The target was a YlxR domain-containing protein.

Target sequence: MPTHSVPTEGSAPLRTCIGCRRREDQNLLVRLALDPSTETRSVTVDLRRRLPGRGAWLHPATDCLQVALRRRAFHRAFRGPVETDSLTDLFEQTVTSAPPMTAEEQDTPALTTDNESGSEI

Starting nanobody, numbered sequentially along the chain: QVQLQESGGGLVQAGGSLKLSCTASGLTSRIPVLGWFRQIARKKREFVASIIIILNLTNYLDSVKGRFIISRDDAKNTLYLQMNSLKPEDTAVYYCAALGYTRGPNPGDWFDYWGQGTQVTVSS

Modelled complex:
């Protein structure tokens, strides 16, 4: 029986996913922020949770991203129009590597560990 | 049917190391988060470490950061937890988890898969 569980004791703060609106341990979410390196208001992943300004939290699942896009949640979260193509490309690039009917493998990006795992924030 | 099986637990002296493994079978879709949780007797399960697959982003419980390393081997469908500098406080049953965020017919129908657990006991 599938269940969704949230760890309790000793866990990091709970955050609300901008897509599905469920509260979740932030260690299971991705922080999103505006990319300070461009003039474009482009939403990017904040791996170290140190980018300035407003943040949003998202389950790292295509379904949650698509719900957020459909409901214009990024526009509300960042107080205006934003560009999300690079975020969408990231999700598509990494999720489509396995065949649907036999896909039990999981992608392993070039980064292996210790990308300052966000828990330092 | 998805099955996760942990191994590698056991008894170890404080300061020692163990490497846990979790093998998966029956997964029919990509799971966005893999993780390790632990349960100290009569307490609720607590988060230990996770990897967010699309970013290869790792997160750790503060008390294990720097001592534990989560990793995976996709060719073997295996998730690992390298546990170093073990302390008696790390004594627990350790569970691996594959956390799926798929929508079902009801709100909140998220599919999480859990192993049976492996005991780690750290003696002083």
């Amino acid at each position: 029986m599938p269940t969704h569980s949230v760890p309790t004791e000793g866990s990091a703060p709970l955050r609300t996913c901008i897509g599905c609106r469920r509260r979740e341990d932030q260690n299971l979410l991705v922080r999103l922020a505006l990319d300070p390196s461009t003039e474009t208001r482009s939403v990017t992943v904040d791996l170290r949770r140190r980018l300035p300004g407003r943040g949003a939290w998202l389950h790292p699942a295509t379904d949650c991203l698509q719900v957020a896009l459909r409901r214009r949640a990024f526009h509300r979260a960042f107080r205006g129009p934003v560009e999300t193509d690079s975020l969408t490309d990231l999700f598509e690039q990494t999720v489509t590597s396995a065949p649907p009917m036999t896909a039990e493998e999981q992608d392993t990006p070039a980064l292996t560990t210790d990308n300052e795992s966000g828990s330092e924030i | 049917q998805v099955q996760l099986q942990e191994s590698g637990g056991g008894l170890v002296q404080a300061g020692g190391s163990l490497k846990l493994s979790c093998t998966a079978s029956g997964l029919t879709s990509r799971i966005p988060v893999l993780g390790w949780f632990r349960q100290i007797a009569r307490k609720k399960r607590e988060f230990v470490a996770s990897i967010i697959i699309i970013l290869n982003l790792t997160n750790y419980l503060d008390s294990v950061k720097g001592r534990f390393i989560i990793s995976r081997d996709d060719a073997k469908n295996t998730l690992y937890l390298q546990m170093n500098s073990l302390k008696p406080e790390d004594t627990a049953v350790y569970y691996c988890a594959a956390l799926g965020y798929t929508r079902g017919p009801n709100p909140g129908d998220w599919f999480d898969y859990w192993g049976q657990g492996t005991q780690v006991t750290v003696s002083s």

All structures and binding outcomes below were predicted, and no affinity was measured.

The first candidate, S50G+L55N, had a much weaker modelled interaction than the parent sequence. In the parent's CDR2, Ser50 hydrogen-bonded to the backbone of target Asn27, and Leu55 lay against target Val30, Val45, Leu47 and Leu90. The candidate could not be placed reliably. Losing the hydroxyl and putting a polar amide in a hydrophobic patch could both have contributed.

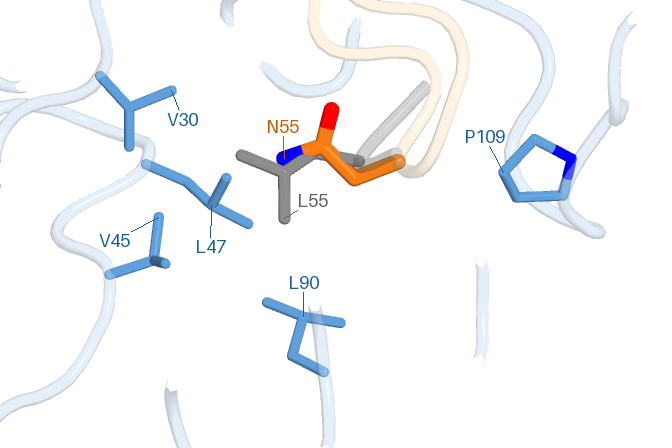
L55N overlaid on the parent pose near target Val30, Val45, Leu47 and Leu90, with the old side chain gray, the new one orange and target residues blue. In every panel, a dashed line is a polar contact in that particular model; the discussion ignores those that don't recur across predictions.

Y101R, in CDR3, was predicted to be harmful. The tyrosine had rested against target His59 and Ala61, whereas arginine only grazed target Cys20 and Cys64. The binder shifted and its Trp110 left target Cys64, suggesting that a flexible, charged chain replaced the ring poorly.

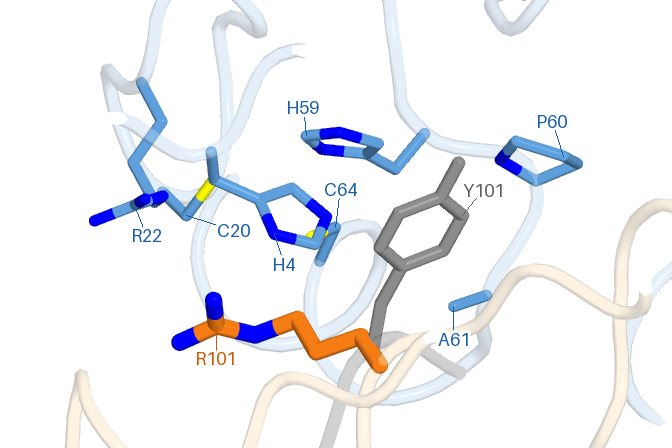
Y101R with target Cys20, His59, Ala61 and Cys64.

With L34A, the modelled interface deteriorated sharply. Neither side chain at this CDR1 position touched the target consistently, so direct contacts did not explain the result. The pose moved, perhaps because leucine supported the loop from within the nanobody.

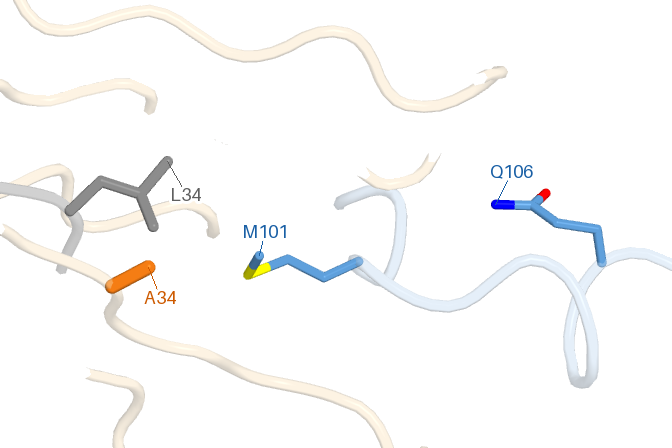
L34A with target Met101 and Gln106.

R30D+L55F strengthened the modelled interaction and became the parent sequence. In CDR1, Arg30 had only brushed target Thr94 and Val95, and aspartate made no lasting contact. Phe55 kept target Val30, Val45 and Leu47 and reached Phe91 instead of Leu90, while binder Phe37 and Leu99 gained target Val6. An aromatic ring plausibly suited the hydrophobic patch, although neither mutation was tested alone.

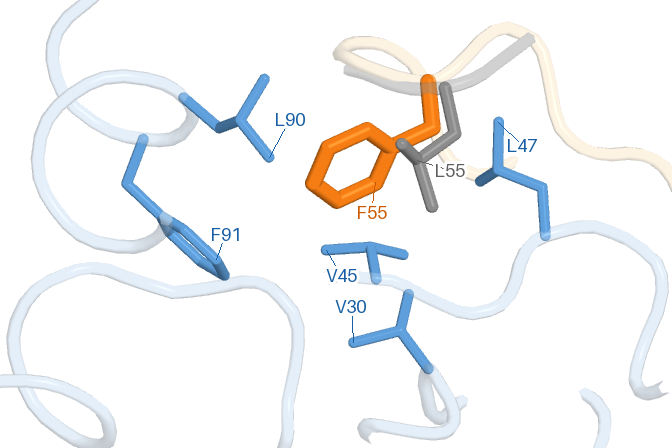
L55F with target Val30, Val45, Leu47, Leu90 and Phe91, the old binder overlaid on the new pose.

On this new parent, Y101R was predicted to be very harmful. Arginine traded the ring's packing on target His59 and Ala61 for a salt bridge to target Asp63. The shifted binder also lost its packing on target Val6 and a backbone hydrogen bond to target Thr3, and the charge pair apparently did not compensate.

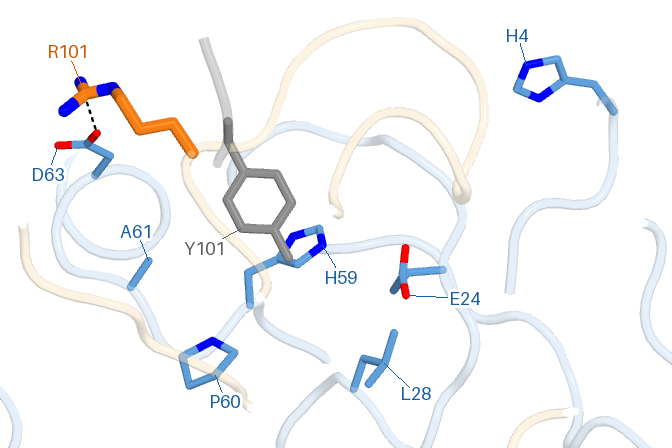
Y101R with target His59, Ala61 and Asp63.

The modelled interaction weakened with V33I+F55L+D112S. Ile33 in CDR1 packed more fully on target Leu28 and Pro60, but Leu55 lacked the ring's contacts with target Val45 and Phe91, though it reached Leu90. In CDR3, Asp112 had hydrogen-bonded to the backbone of target Thr3 and Ser5, whereas serine scarcely met that segment. The losses may have outweighed the added packing.

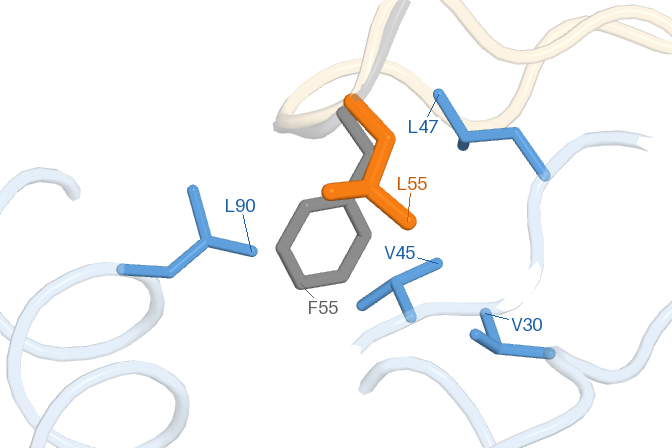
F55L with target Val30, Val45, Leu47 and Leu90, the old binder overlaid on the new pose.

S50D+L57Q+T58I, all in CDR2, made the modelled interface much worse and left no dependable pose. Ser50 had bonded to the backbone of target Asn27, Leu57 had covered target Leu47, and Thr58 had no stable contact. A charge beside the target backbone or an amide against its leucine could have been costly.

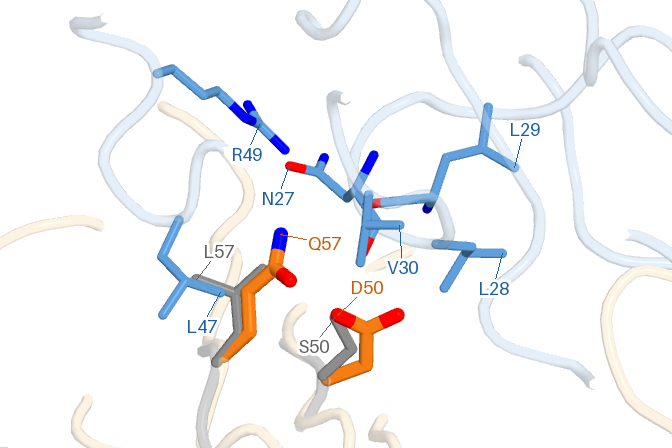
S50D and L57Q overlaid on the parent pose near target Asn27, Val30 and Leu47.

S50G+Y101I+W110F was predicted to be harmful. Gly50 lost the bond to target Asn27, and Ile101 did not maintain the packing on target His59 and Ala61. In CDR3, Phe110 kept target His59 but exchanged His4 for Cys20. The lost contacts offered a likely explanation, without singling out one mutation.

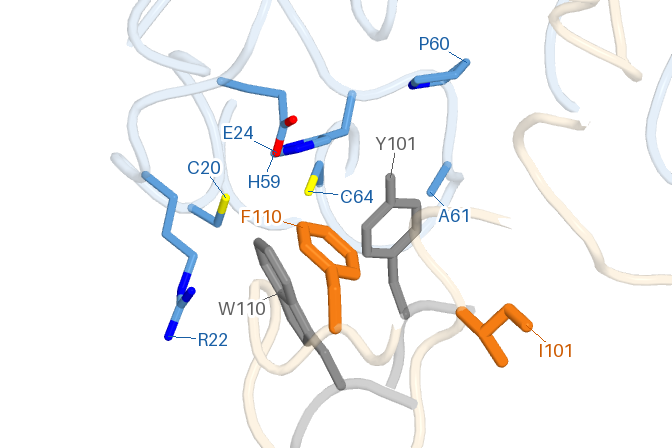
W110F and Y101I with target Cys20, His59 and Ala61.

L99V improved the modelled interface and was carried forward. This CDR3 leucine had packed on target Val6 and Leu28, while valine only skimmed His4 and Leu28. As the binder shifted, however, its Val33 regained target Pro60 and its Tyr101 hydrogen-bonded to target Asp63. The benefit probably came from this repositioning.

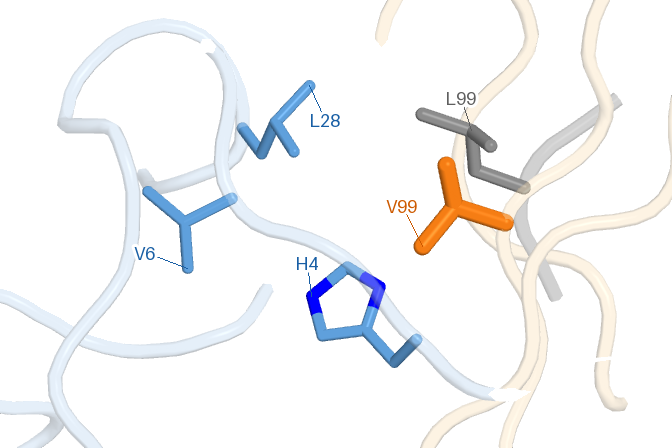
L99V with target His4, Val6 and Leu28.

V33I alone greatly weakened the modelled interaction. Both side chains packed on target Pro60, but binder Ile52 lost target Val30 and binder Tyr101 lost target Asp63. The extra bulk appeared to displace the binder for little in return.

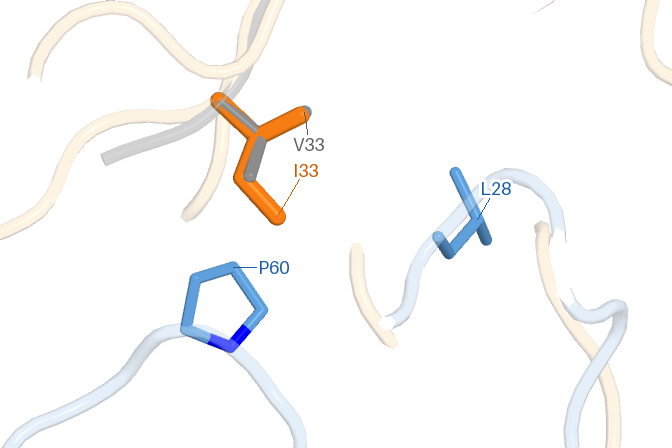
V33I with target Leu28 and Pro60, the old binder overlaid on the new pose.

For P32N+V33I, the prediction was also harmful, though less severely. In CDR1, Asn32 replaced proline's packing on target Pro60 with a hydrogen bond to its backbone, and Ile33 added target Leu28. Binder Tyr101 and Gly104 both lost target Asp63. Asparagine may have softened the cost of isoleucine.

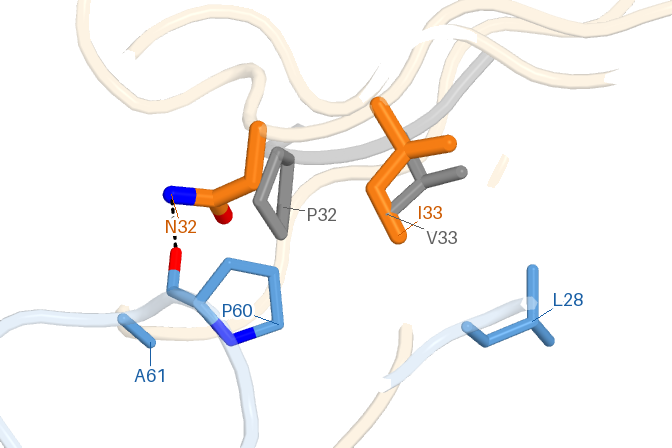
V33I and P32N with target Leu28, Pro60 and Ala61.

The modelled interface deteriorated with P105F. The backbone of this CDR3 proline had hydrogen-bonded to target Arg70, whereas phenylalanine found no consistent partner. Binder Tyr101 also lost its bond to target Asp63, suggesting that proline's rigidity helped position the loop.

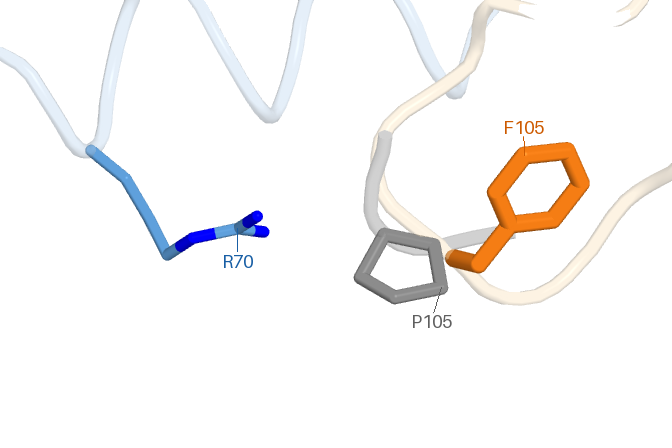
P105F with target Arg70.

I31T+Y101R+W110F gave a far weaker modelled interaction. CDR1 position 31 stayed clear of the target with either residue. Arg101 lost the tyrosine's contacts with target Ala61 and Asp63, and Phe110 kept target His59 but moved from His4 and Ala61 to Leu28 and Pro60. The damage was consistent with the earlier cost of Y101R, although the other mutations may have added to it.

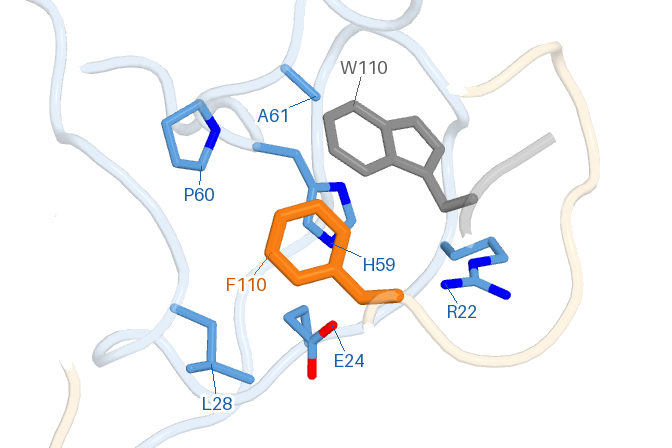
W110F with target Leu28, His59, Pro60 and Ala61, the old binder overlaid on the new pose.

T58S+F111H was predicted to be harmful. Ser58 gained a hydrogen bond to target Gln106, where threonine had only grazed Ala103. In CDR3, Phe111 had lightly touched the target's N-terminus, and histidine lightly touched target Arg22. The shifted CDR3 lost its hydrogen bonds to target Asp63 and Arg70, which probably mattered more than these peripheral changes.

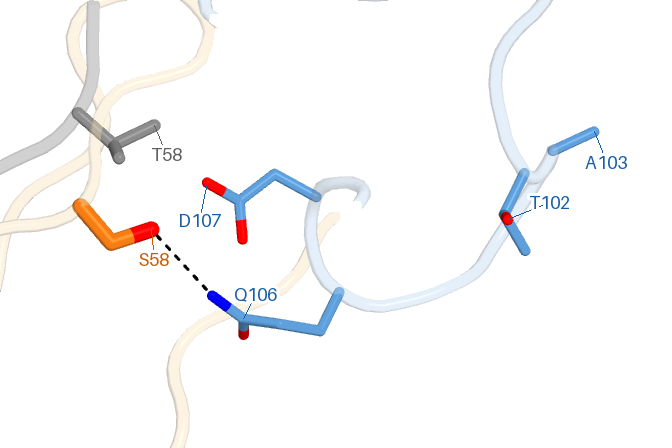
T58S with target Ala103 and Gln106.

With V33I+Y101R+W110F, the modelled interface deteriorated severely and the binder adopted a different pose. Ile33 still met target Pro60, but Arg101 held neither target Ala61 nor Asp63, and Phe110 retained only target His59. V33I and Y101R had each been unfavorable alone, so the role of W110F remained unclear.

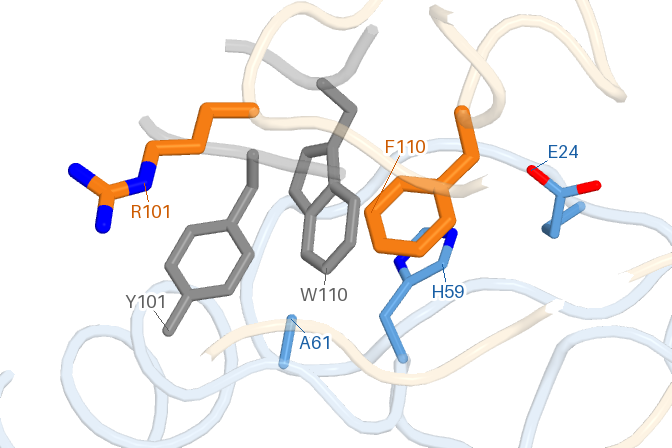
W110F and Y101R with target Glu24, His59 and Ala61, the old binder overlaid on the new pose.

P32L+I52P+T58I was predicted to be highly harmful, and no reliable pose emerged. Binder Pro32 and Ile52 had both packed on target Pro60, with Ile52 also reaching Val30, while Thr58 was marginal. Proline at position 52 may have distorted CDR2, but its effect was not isolated.

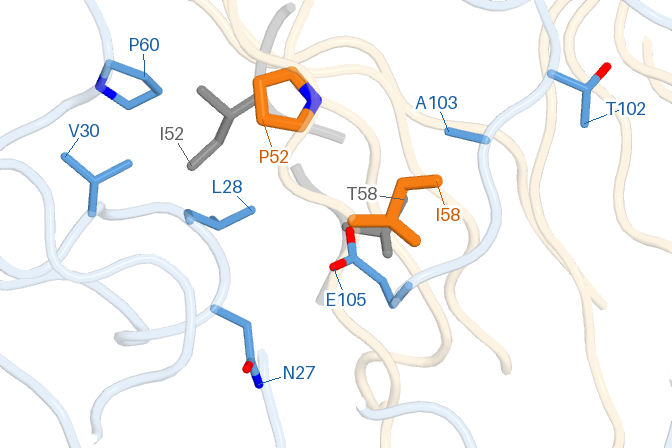
I52P and T58I overlaid on the parent pose near target Val30, Pro60 and Ala103.

The modelled interaction grew weaker with Y101R+F111L. Arg101 formed a salt bridge to target Asp63 but no longer packed on Ala61, and Leu111 lost the slight contact with the target's N-terminus. Binder Gly104 and Pro107 left target Asp63, and binder Pro105 left target Arg70. Again, the salt bridge seemed insufficient to offset the rearrangement.

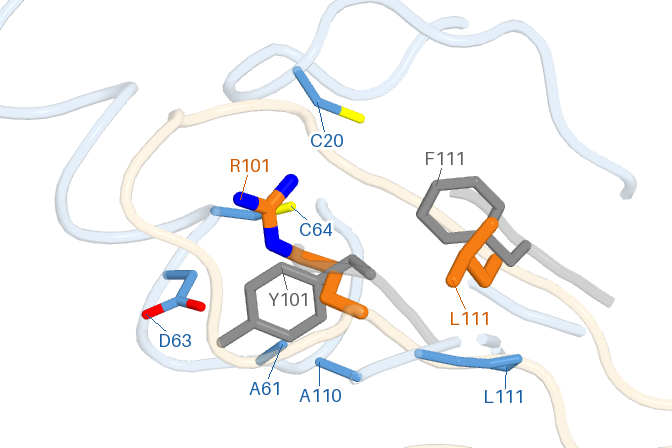
Y101R and F111L with target Ala61, Asp63 and Cys64, the old binder overlaid on the new pose.

P32N+L57W+V99F was predicted to be helpful and was retained. Asn32 hydrogen-bonded to the backbone of target Pro60 and packed on Ala61. Trp57 kept leucine's contact with target Leu47, adding a bond to its backbone and packing on Arg48, while Phe99 engaged target Leu28 more fully than valine had. Binder Trp110 also gained a bond to target Glu24. Together, these gains apparently outweighed lost hydrogen bonds to target Asp63 and lost packing between binder Ile52 and target Val30.

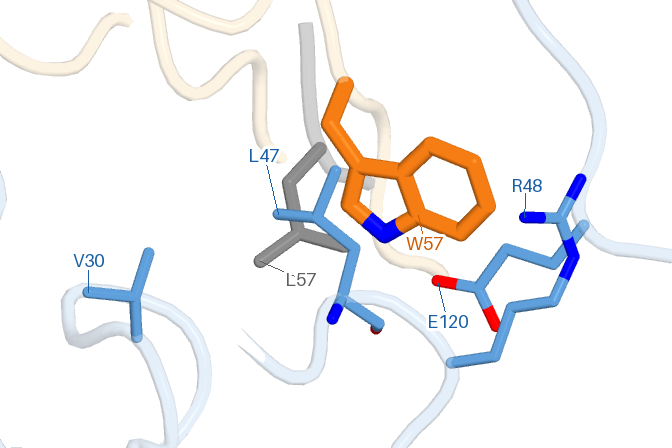
L57W with target Val30, Leu47 and Arg48.

This candidate was the best overall. It carried R30D+P32N+L55F+L57W+L99F relative to the start, and its modelled interaction was far stronger, with a confidently predicted interface.

Final sequence: QVQLQESGGGLVQAGGSLKLSCTASGLTSDINVLGWFRQIARKKREFVASIIIIFNWTNYLDSVKGRFIISRDDAKNTLYLQMNSLKPEDTAVYYCAAFGYTRGPNPGDWFDYWGQGTQVTVSS

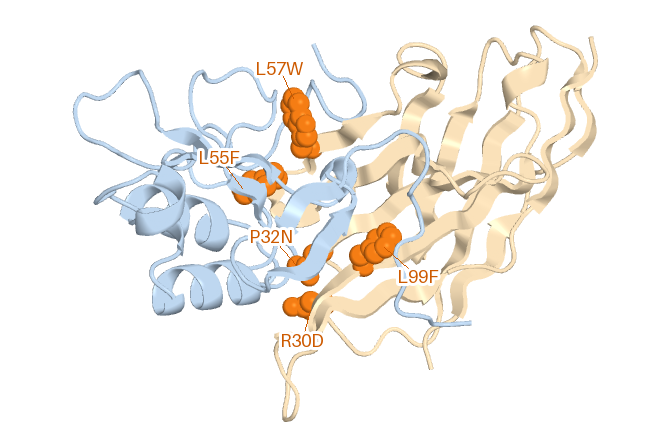
The final complex, with the target pale blue, the binder pale orange and side chains that differ from the start as orange spheres.

Overall, the predictions favored a hydrophobic CDR2. Phe55 covered target Val30, Val45, Leu47, Leu90 and Phe91, while Ile52 and Ile54 met target Pro60 and Trp57 combined packing with a hydrogen bond at target Leu47. Small polar side chains suited the exposed target backbone, with Ser50 and Asn59 bonding to Asn27 and Asn32 to Pro60. In CDR3, the favored arrangement placed Tyr101 against target Ala61, Asp63 and Cys64, Trp110 against target Arg22, Glu24 and His59, and Asp109 in a salt bridge with target Arg22. Binder position 99, beside target Leu28, accepted hydrophobic residues of different sizes. Support for Asn32, Phe55, Trp57 and Phe99 came only from combined mutations.

The predictions argued most clearly against arginine at binder position 101, even when it paired with target Asp63, and against enlarging Val33 to isoleucine, trimming Leu34 to alanine or replacing Pro105 with phenylalanine. Less conclusively, they disfavored losing Ser50 or Trp110, proline at position 52, and polar amides at positions 55 and 57.